Stepwise substitutions in a minibinder against a hemerythrin-like protein

The target was a hemerythrin-like domain-containing protein from Actinomycetes.

Target sequence: MTEGEKARLIAWSNEMRAVHERLREALRATRASLREGRCGESATRELLLFCHGFCTALNGHHESEDRTLFPAIAAAYPDLRETLRQLEQDHSMISHLLTGLQASVDRSDPPDTLEQHLEGIAAVMENHFRYEERRLLTVLETLTLDRDLREALGPL

Starting binder sequence: MSPEEREELARLVAEAFLALEREGVTRRPDGRFTHLEAEYIAFLLRRKARSRGIELSDEEADELMDEIKERVRRRR

Computed backbone of the complex, before any changes:
């Protein structure tokens, strides 16, 4: 009678991979909308909505990790505290880049300006996800944490 | 790549990265670059070289990365 407990143990490593894949998909969709966004104001408005949604999703993911998932890992695996600190620094840098994108969205900047922001974020996001996965996925296979998925990994 | 192109790339990329830092990005206490900071500097270098039509050998890119990091360190 531990299927629920077993599913939660297995869920954390699988769930991090799944959230990262959905964020990769969100970035791809947002970048794809750049081509259409250059075609008129309606398409530009849609591009702005994609950029806003992406900012919200990626920031939310990192905020949830920093607030919920990483403290749980640090408590269970104190030797990872320095690794987690480095990952939080990565989140700070990405959050700053996302603040630039969100400000550009708020100003309704043209697609070329939005593209420059997205290129900068794209340049670092995959490296960060791969590093985080490399350092944490094995630990997440054994982590016991009784928290909601959204609370630990964010809205996607 | 001419010496003038090398100097200009190093200056412009270091200035672009420092502009990012002035907006409040968290730094390591020991002054070293995180992996992500290094990746972003490399991205800025590749983008600026491409926009200028400059092709970088692996050796030239490595030397420029070292120079850019040093310029940033001196001004952090």
């Amino acid at each position: 009678m531990t299927e629920g407990e077993k599913a939660r143990l297995i869920a954390w490593s699988n769930e991090m991979r799944a959230v990262h894949e959905r964020l990769r998909e969100a970035l791809r969709a947002t970048r794809a909308s750049l081509r259409e966004g250059r075609c008129g104001e309606s398409a530009t408005r849609e591009l702005l909505l994609f950029c806003h949604g992406f900012c919200t999703a990626l920031n939310g993911h990192h905020e949830s990790e920093d607030r919920t998932l990483f403290p749980a890992i640090a408590a269970a695996y104190p030797d990872l505290r320095e690794t987690l600190r480095q990952l939080e620094q990565d989140h700070s840098m990405i959050s700053h880049l996302l603040t630039g994108l969100q400000a550009s969205v708020d100003r309704s900047d043209p697609p070329d300006t939005l593209e420059q922001h997205l290129e900068g974020i794209a340049a670092v996001m995959e490296n960060h996800f791969r590093y985080e996965e490399r350092r944490l996925l094995t630990v997440l296979e054994t982590l016991t944490l009784d928290r909601d998925l959204r609370e630990a990994l964010g809205p996607l | 790549m001419s010496p003038e192109e090398r100097e200009e790339l190093a200056r412009l990329v270091a200035e672009a990265f420092l502009a990012l830092e002035r907006e409040g990005v968290t730094r390591r206490p020991d002054g070293r670059f995180t992996h992500l900071e290094a990746e972003y500097i490399a991205f800025l270098l590749r983008r600026k070289a491409r926009s200028r039509g400059i092709e970088l050998s692996d050796e030239e890119a490595d030397e420029l990365m070292d120079e850019i990091k040093e310029r940033v360190r001196r001004r952090r």

All structures and binding outcomes described here were computed, and none was measured in an experiment.

The first step, L36S in the binder's second helix, was predicted to weaken the interaction relative to the starting design, which remained the baseline. L36 had rested against target D90, I94, V124 and H128. The variant could not be placed reliably on the target, so its contacts were unknown. Serine is small and polar, and it probably could not replace the nonpolar surface that leucine offered to I94 and V124.

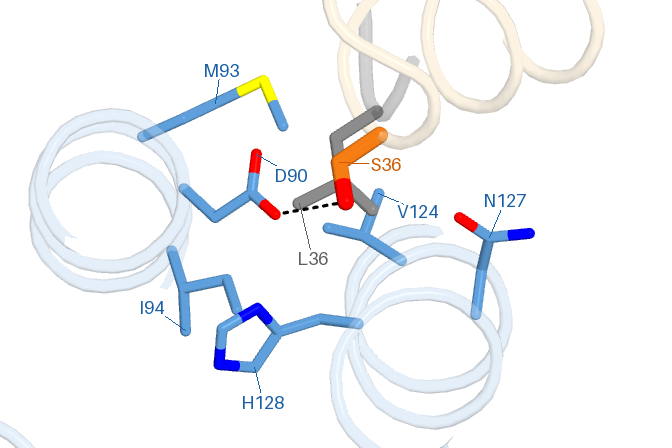
Binder substitution L36S near target D90, I94, V124 and H128, with the old side chain in gray, the new one in orange and target residues in blue. Here and below, any dashes link polar atoms that lie close in one sampled model; a bond that most other predictions lack is treated as absent in the text.

With Y40I, one turn further along the same helix, predicted binding fell far below the baseline, and the substitution was dropped. Y40 had lain across target M93, L97, G120 and V124, whereas the variant had no dependable docking arrangement. Because glycine lacks a side chain, G120 can leave room for a broad ring on a helix surface. Isoleucine kept the hydrophobic character but presumably lacked the reach and flat shape to cover this patch.

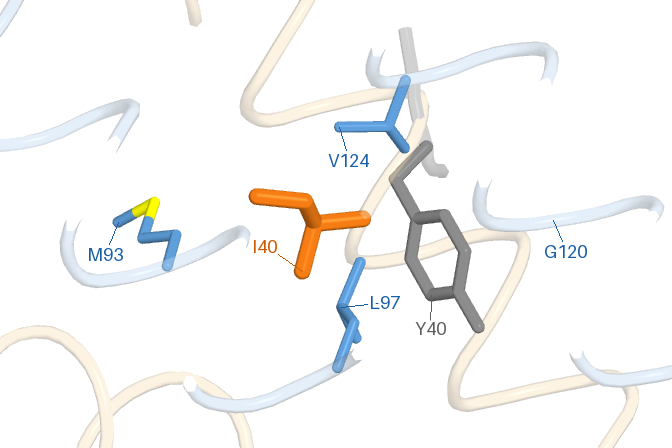
Binder substitution Y40I beside target M93, L97, G120 and V124.

In comparison with the baseline, the binder carrying L20Y in its first helix showed essentially no change in predicted affinity. L20 had contacted target H96. The tyrosine also reached M93 and L97 and made a hydrogen bond with H96 involving backbone atoms, while binder V25 lost its contact with M93. The larger residue may have partly taken over a surface that was already covered. The baseline kept leucine.

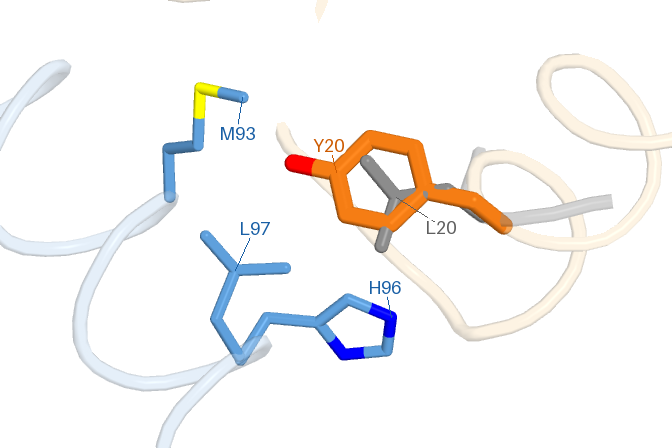
Binder substitution L20Y beside target M93, H96 and L97.

For Y40V, the prediction was much weaker binding, and the step was discarded. The tyrosine's contacts with target M93, L97, G120 and V124 gave way to an uncertain binding mode. Valine is branched close to the backbone, like isoleucine, and is shorter still, which again suggested that hydrophobicity alone was insufficient here.

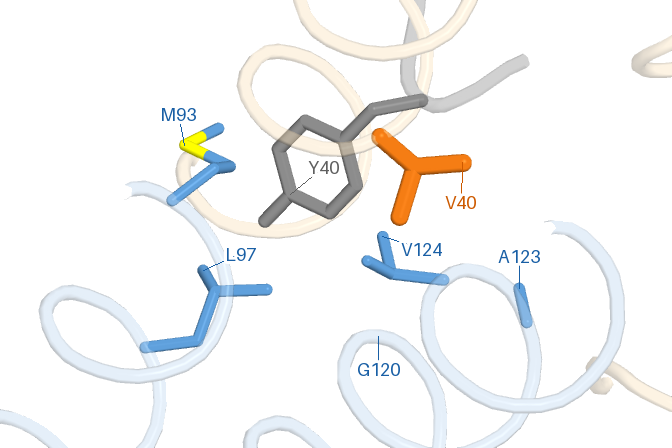
Binder substitution Y40V beside target M93, L97, G120, A123 and V124.

The next substitution, Y40E, was flagged for a large predicted loss of affinity and was not retained. No trustworthy complex emerged. Besides removing the ring, glutamate would have brought a negative charge to the nonpolar side chains of target M93, L97 and V124, where little could repay the cost of shedding its water.

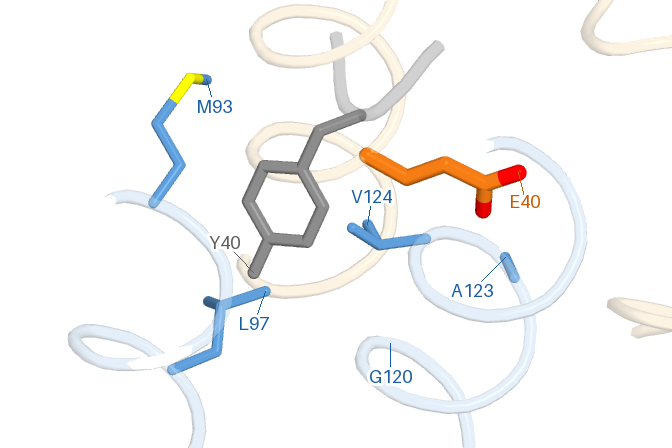
Binder substitution Y40E beside target M93, L97, G120, A123 and V124.

Together, E23D and E39Y were predicted to leave the interaction about as it was. In the first helix, the shorter aspartate still touched target H96 but lacked the hydrogen bond that E23 had made to it. In the second, tyrosine kept the contact of E39 with target N127 and added A123. Binder R47 also gained a hydrogen bond to the backbone of target Q116, while binder Y40 lost contact with G120. These changes may have offset one another, or each may have mattered little. Neither substitution was kept.

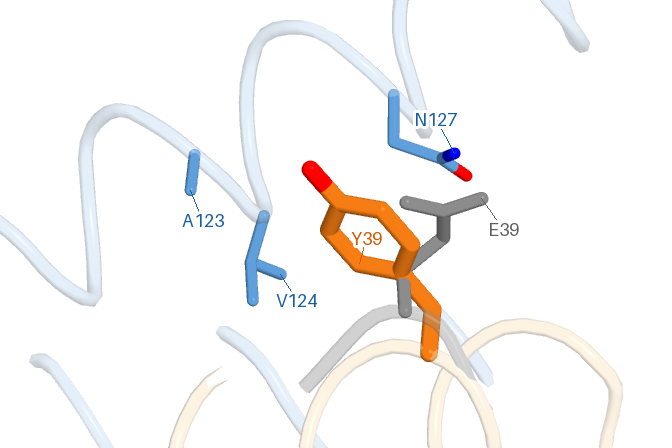
Binder substitution E39Y beside target A123, V124 and N127.

When E23L was combined with Y40H, computed binding dropped far below the baseline, and both were set aside. The variant's position on the target was unresolved. Leucine could not have formed the side-chain hydrogen bond from E23 to target H96, and histidine offered a smaller, more polar ring to the patch around target M93 and L97. The earlier steps made position 40 the likelier cause, although the two effects were not separated.

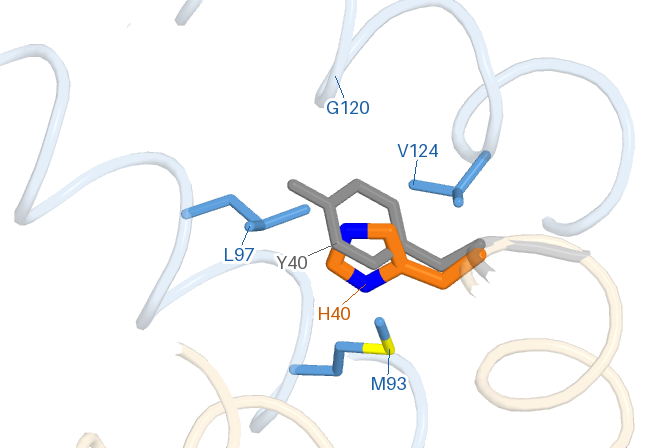
Binder substitution Y40H, laid onto the earlier design's pose, beside target M93, L97, G120 and V124.

Relative to the baseline, the binder carrying E37G in its second helix showed a gain in predicted affinity and became the new baseline. Both glutamate and glycine only grazed target M93. The contact changes lay elsewhere: binder V25, in the loop between the first two helices, exchanged target H96 for S92, and binder E23 lost its hydrogen bond to H96. Removing a charged side chain near M93 may have let the binder settle differently, but the contacts did not establish a cause. They did suggest that the E23 hydrogen bond was dispensable.

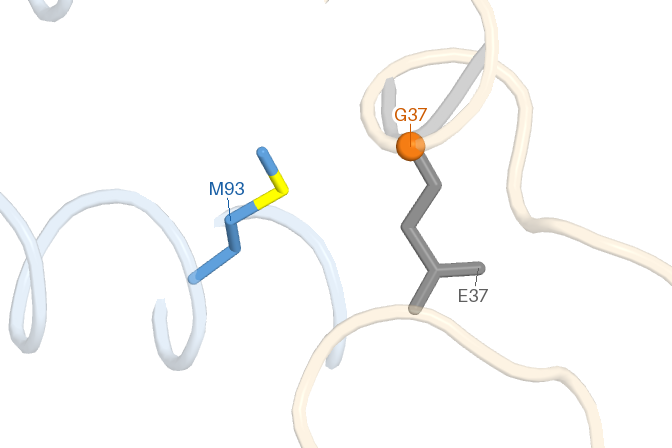
Binder substitution E37G near target M93.

A19S, in the first helix, was judged to improve predicted binding and was carried forward alongside E37G. Neither alanine nor serine held a persistent contact with the target, so the interface offered no explanation for the gain.

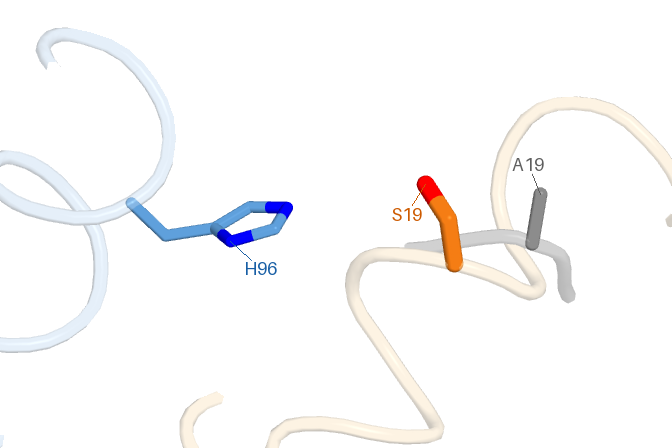
Binder substitution A19S with target H96 nearby.

The loop substitution P29N registered as roughly neutral for predicted affinity. Proline had leaned against target R85, which asparagine only brushed. This suggested that neither the contact nor the rigidity of proline contributed much. P29 stayed in the baseline.

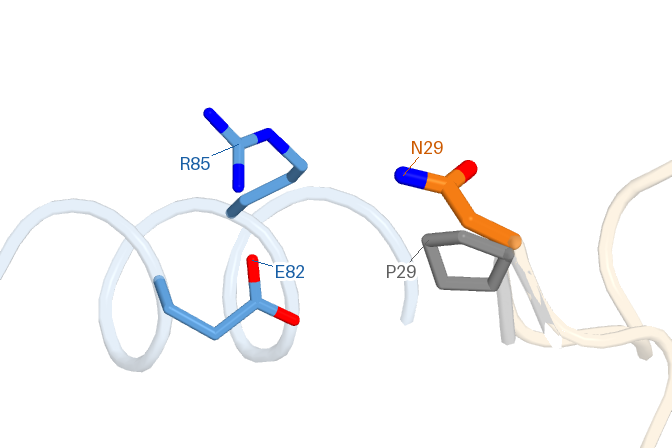
Binder substitution P29N near target E82 and R85.

The pair L36R and F43N was predicted to weaken the interaction severely and was rejected. In the baseline, L36 sat among target D90, M93, I94, V124 and H128, and F43 covered target E119, G120 and A123. No reliable arrangement was found for the variant. Arginine would have put a long, charged side chain into a partly hydrophobic site, even with D90 nearby, and asparagine removed a ring from the shallow surface at G120 and A123. Either could have caused the loss.

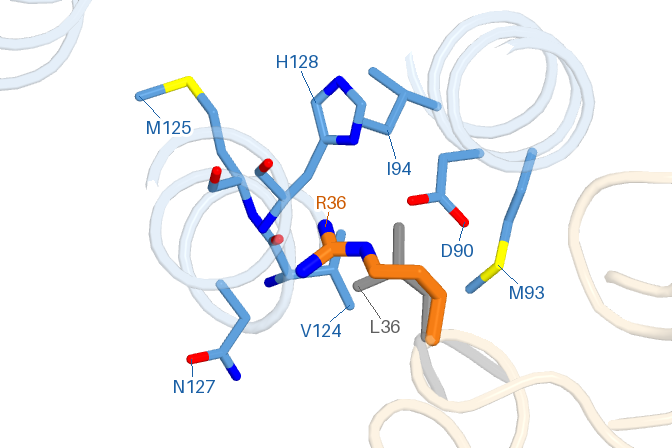
Binder substitution L36R, laid onto the earlier design's pose, among target D90, M93, I94, V124, N127 and H128.

With Y40R, modelled binding was far below the baseline, so tyrosine was retained. The model could not settle on a bound position. Arginine is long enough to reach target M93, L97 and V124, but its flexible chain and charged tip were probably a poor replacement for a rigid aromatic face. Together with the glutamate result, this indicated that neither sign of charge suited the patch.

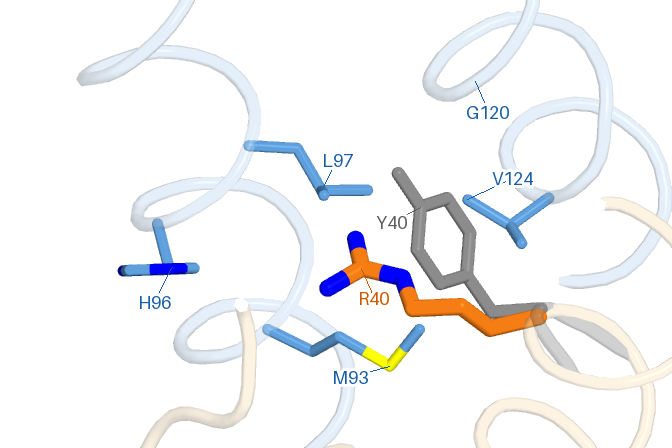
Binder substitution Y40R, laid onto the earlier design's pose, beside target M93, H96, L97, G120 and V124.

Compared with the baseline, the binder carrying L36F showed a large loss of predicted affinity and was not kept. The leucine's contacts with target D90, M93, I94, V124 and H128 were replaced by no well-defined interface. Since phenylalanine is also hydrophobic, its greater bulk and rigidity were the likely problem. With the earlier serine result, this pointed to a site of limited size that needed filling.

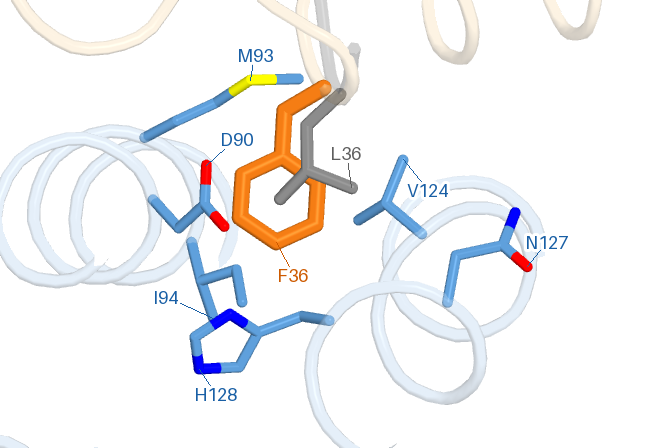
Binder substitution L36F, laid onto the earlier design's pose, among target D90, M93, I94, V124, N127 and H128.

For V25K together with Y40D, the computed verdict was much weaker binding, and neither was adopted. V25 had touched target S92 and M93, and Y40 had covered M93, L97, G120 and V124, but the variant's placement was too uncertain to interpret. Both substitutions brought charge toward M93. Given the glutamate result, aspartate at position 40 could have accounted for the whole loss, leaving the effect of V25K unknown.

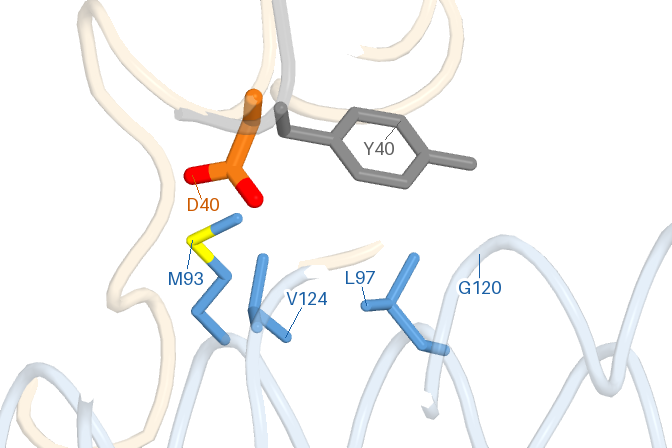
Binder substitution Y40D, laid onto the earlier design's pose, beside target M93, L97, G120 and V124.

I41M and S51D, both in the second helix, were jointly marked as a predicted gain in affinity and entered the baseline. Neither position made lasting contact with the target before or after. Elsewhere, binder R47 came to rest against target Q116, and binder T34 lost contact with target Q89. A small adjustment in how the helix sat was one possible explanation, but the gain could not be assigned to either substitution alone.

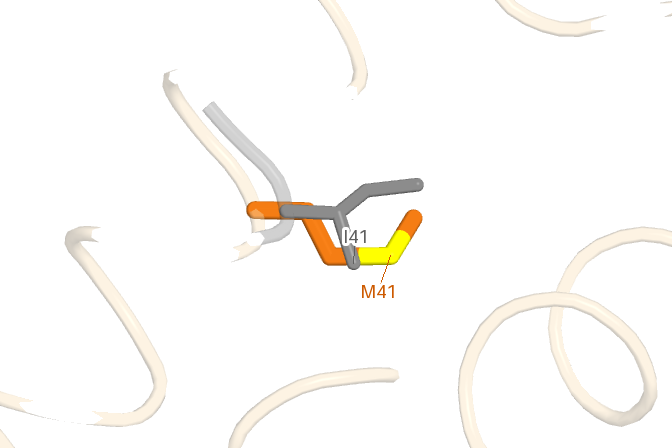
Binder substitution I41M, with no target residue close enough to be drawn.

S19T combined with L36I was predicted to leave the interaction essentially unchanged, and the baseline stood. In this baseline S19 lightly brushed target H96, whereas threonine had no consistent contact. Isoleucine preserved the leucine's contacts with target D90, M93, I94, V124 and H128 and lost only N127. Although it was not tested alone, its apparent tolerance fitted a site that accepts an aliphatic side chain of leucine's size.

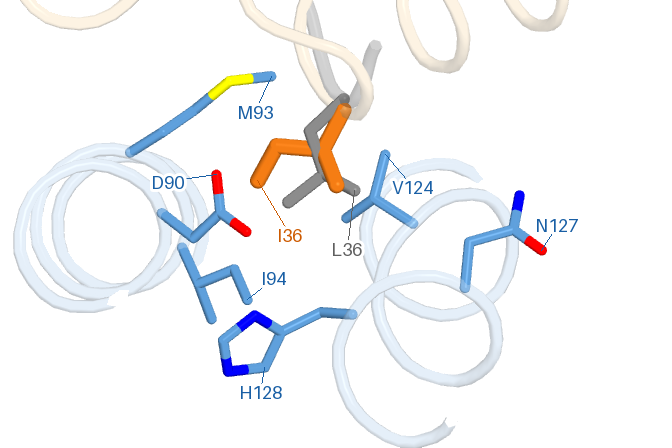
Binder substitution L36I among target D90, M93, I94, V124, N127 and H128.

The best design overall carried A19S, E37G, I41M and S51D. It was predicted to bind far better than the starting design, and its interface was modelled with confidence.

Final binder sequence: MSPEEREELARLVAEAFLSLEREGVTRRPDGRFTHLGAEYMAFLLRRKARDRGIELSDEEADELMDEIKERVRRRR

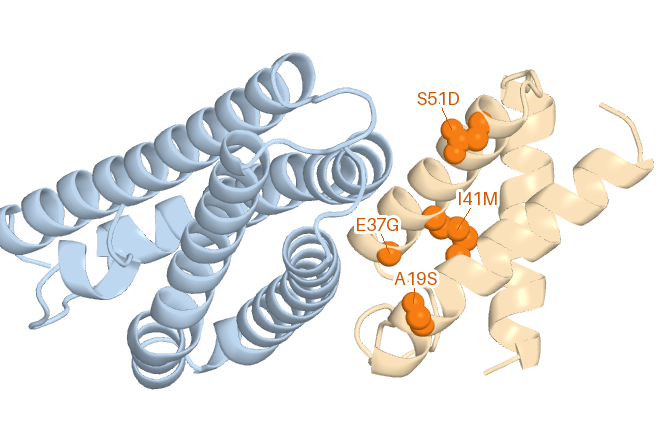
The final complex, with the target in pale blue, the binder in pale orange and the side chains that differ from the start as orange spheres.

Against this target, the predictions favored a binder helix presenting well-fitted hydrophobic side chains at positions 36, 40 and 43. Position 36 called for a medium-sized aliphatic residue, leucine or probably isoleucine, against target D90, M93, I94, V124 and H128. Position 40 called for tyrosine across target M93, L97, G120 and V124, as every variant replacing it fared far worse, although phenylalanine and tryptophan were not tried. F43 covered target E119, G120 and A123, and keeping its ring seemed prudent, though it was never changed alone.

Around this core, binder L20 contacted target M93 and H96, E23 touched H96, V25 met S92 and M93, and R47 met Q116, while V25 and R27 made backbone hydrogen bonds with target Q89. Positions 20, 23, 29 and 39 appeared more permissive, but added contacts at 20 and 39 brought no predicted benefit. The predictions argued against serine or a bulky ring at 36, and against short aliphatic or charged residues at 40. They favored leaving the core intact and varying positions with little or no direct target contact, where all the retained substitutions lay.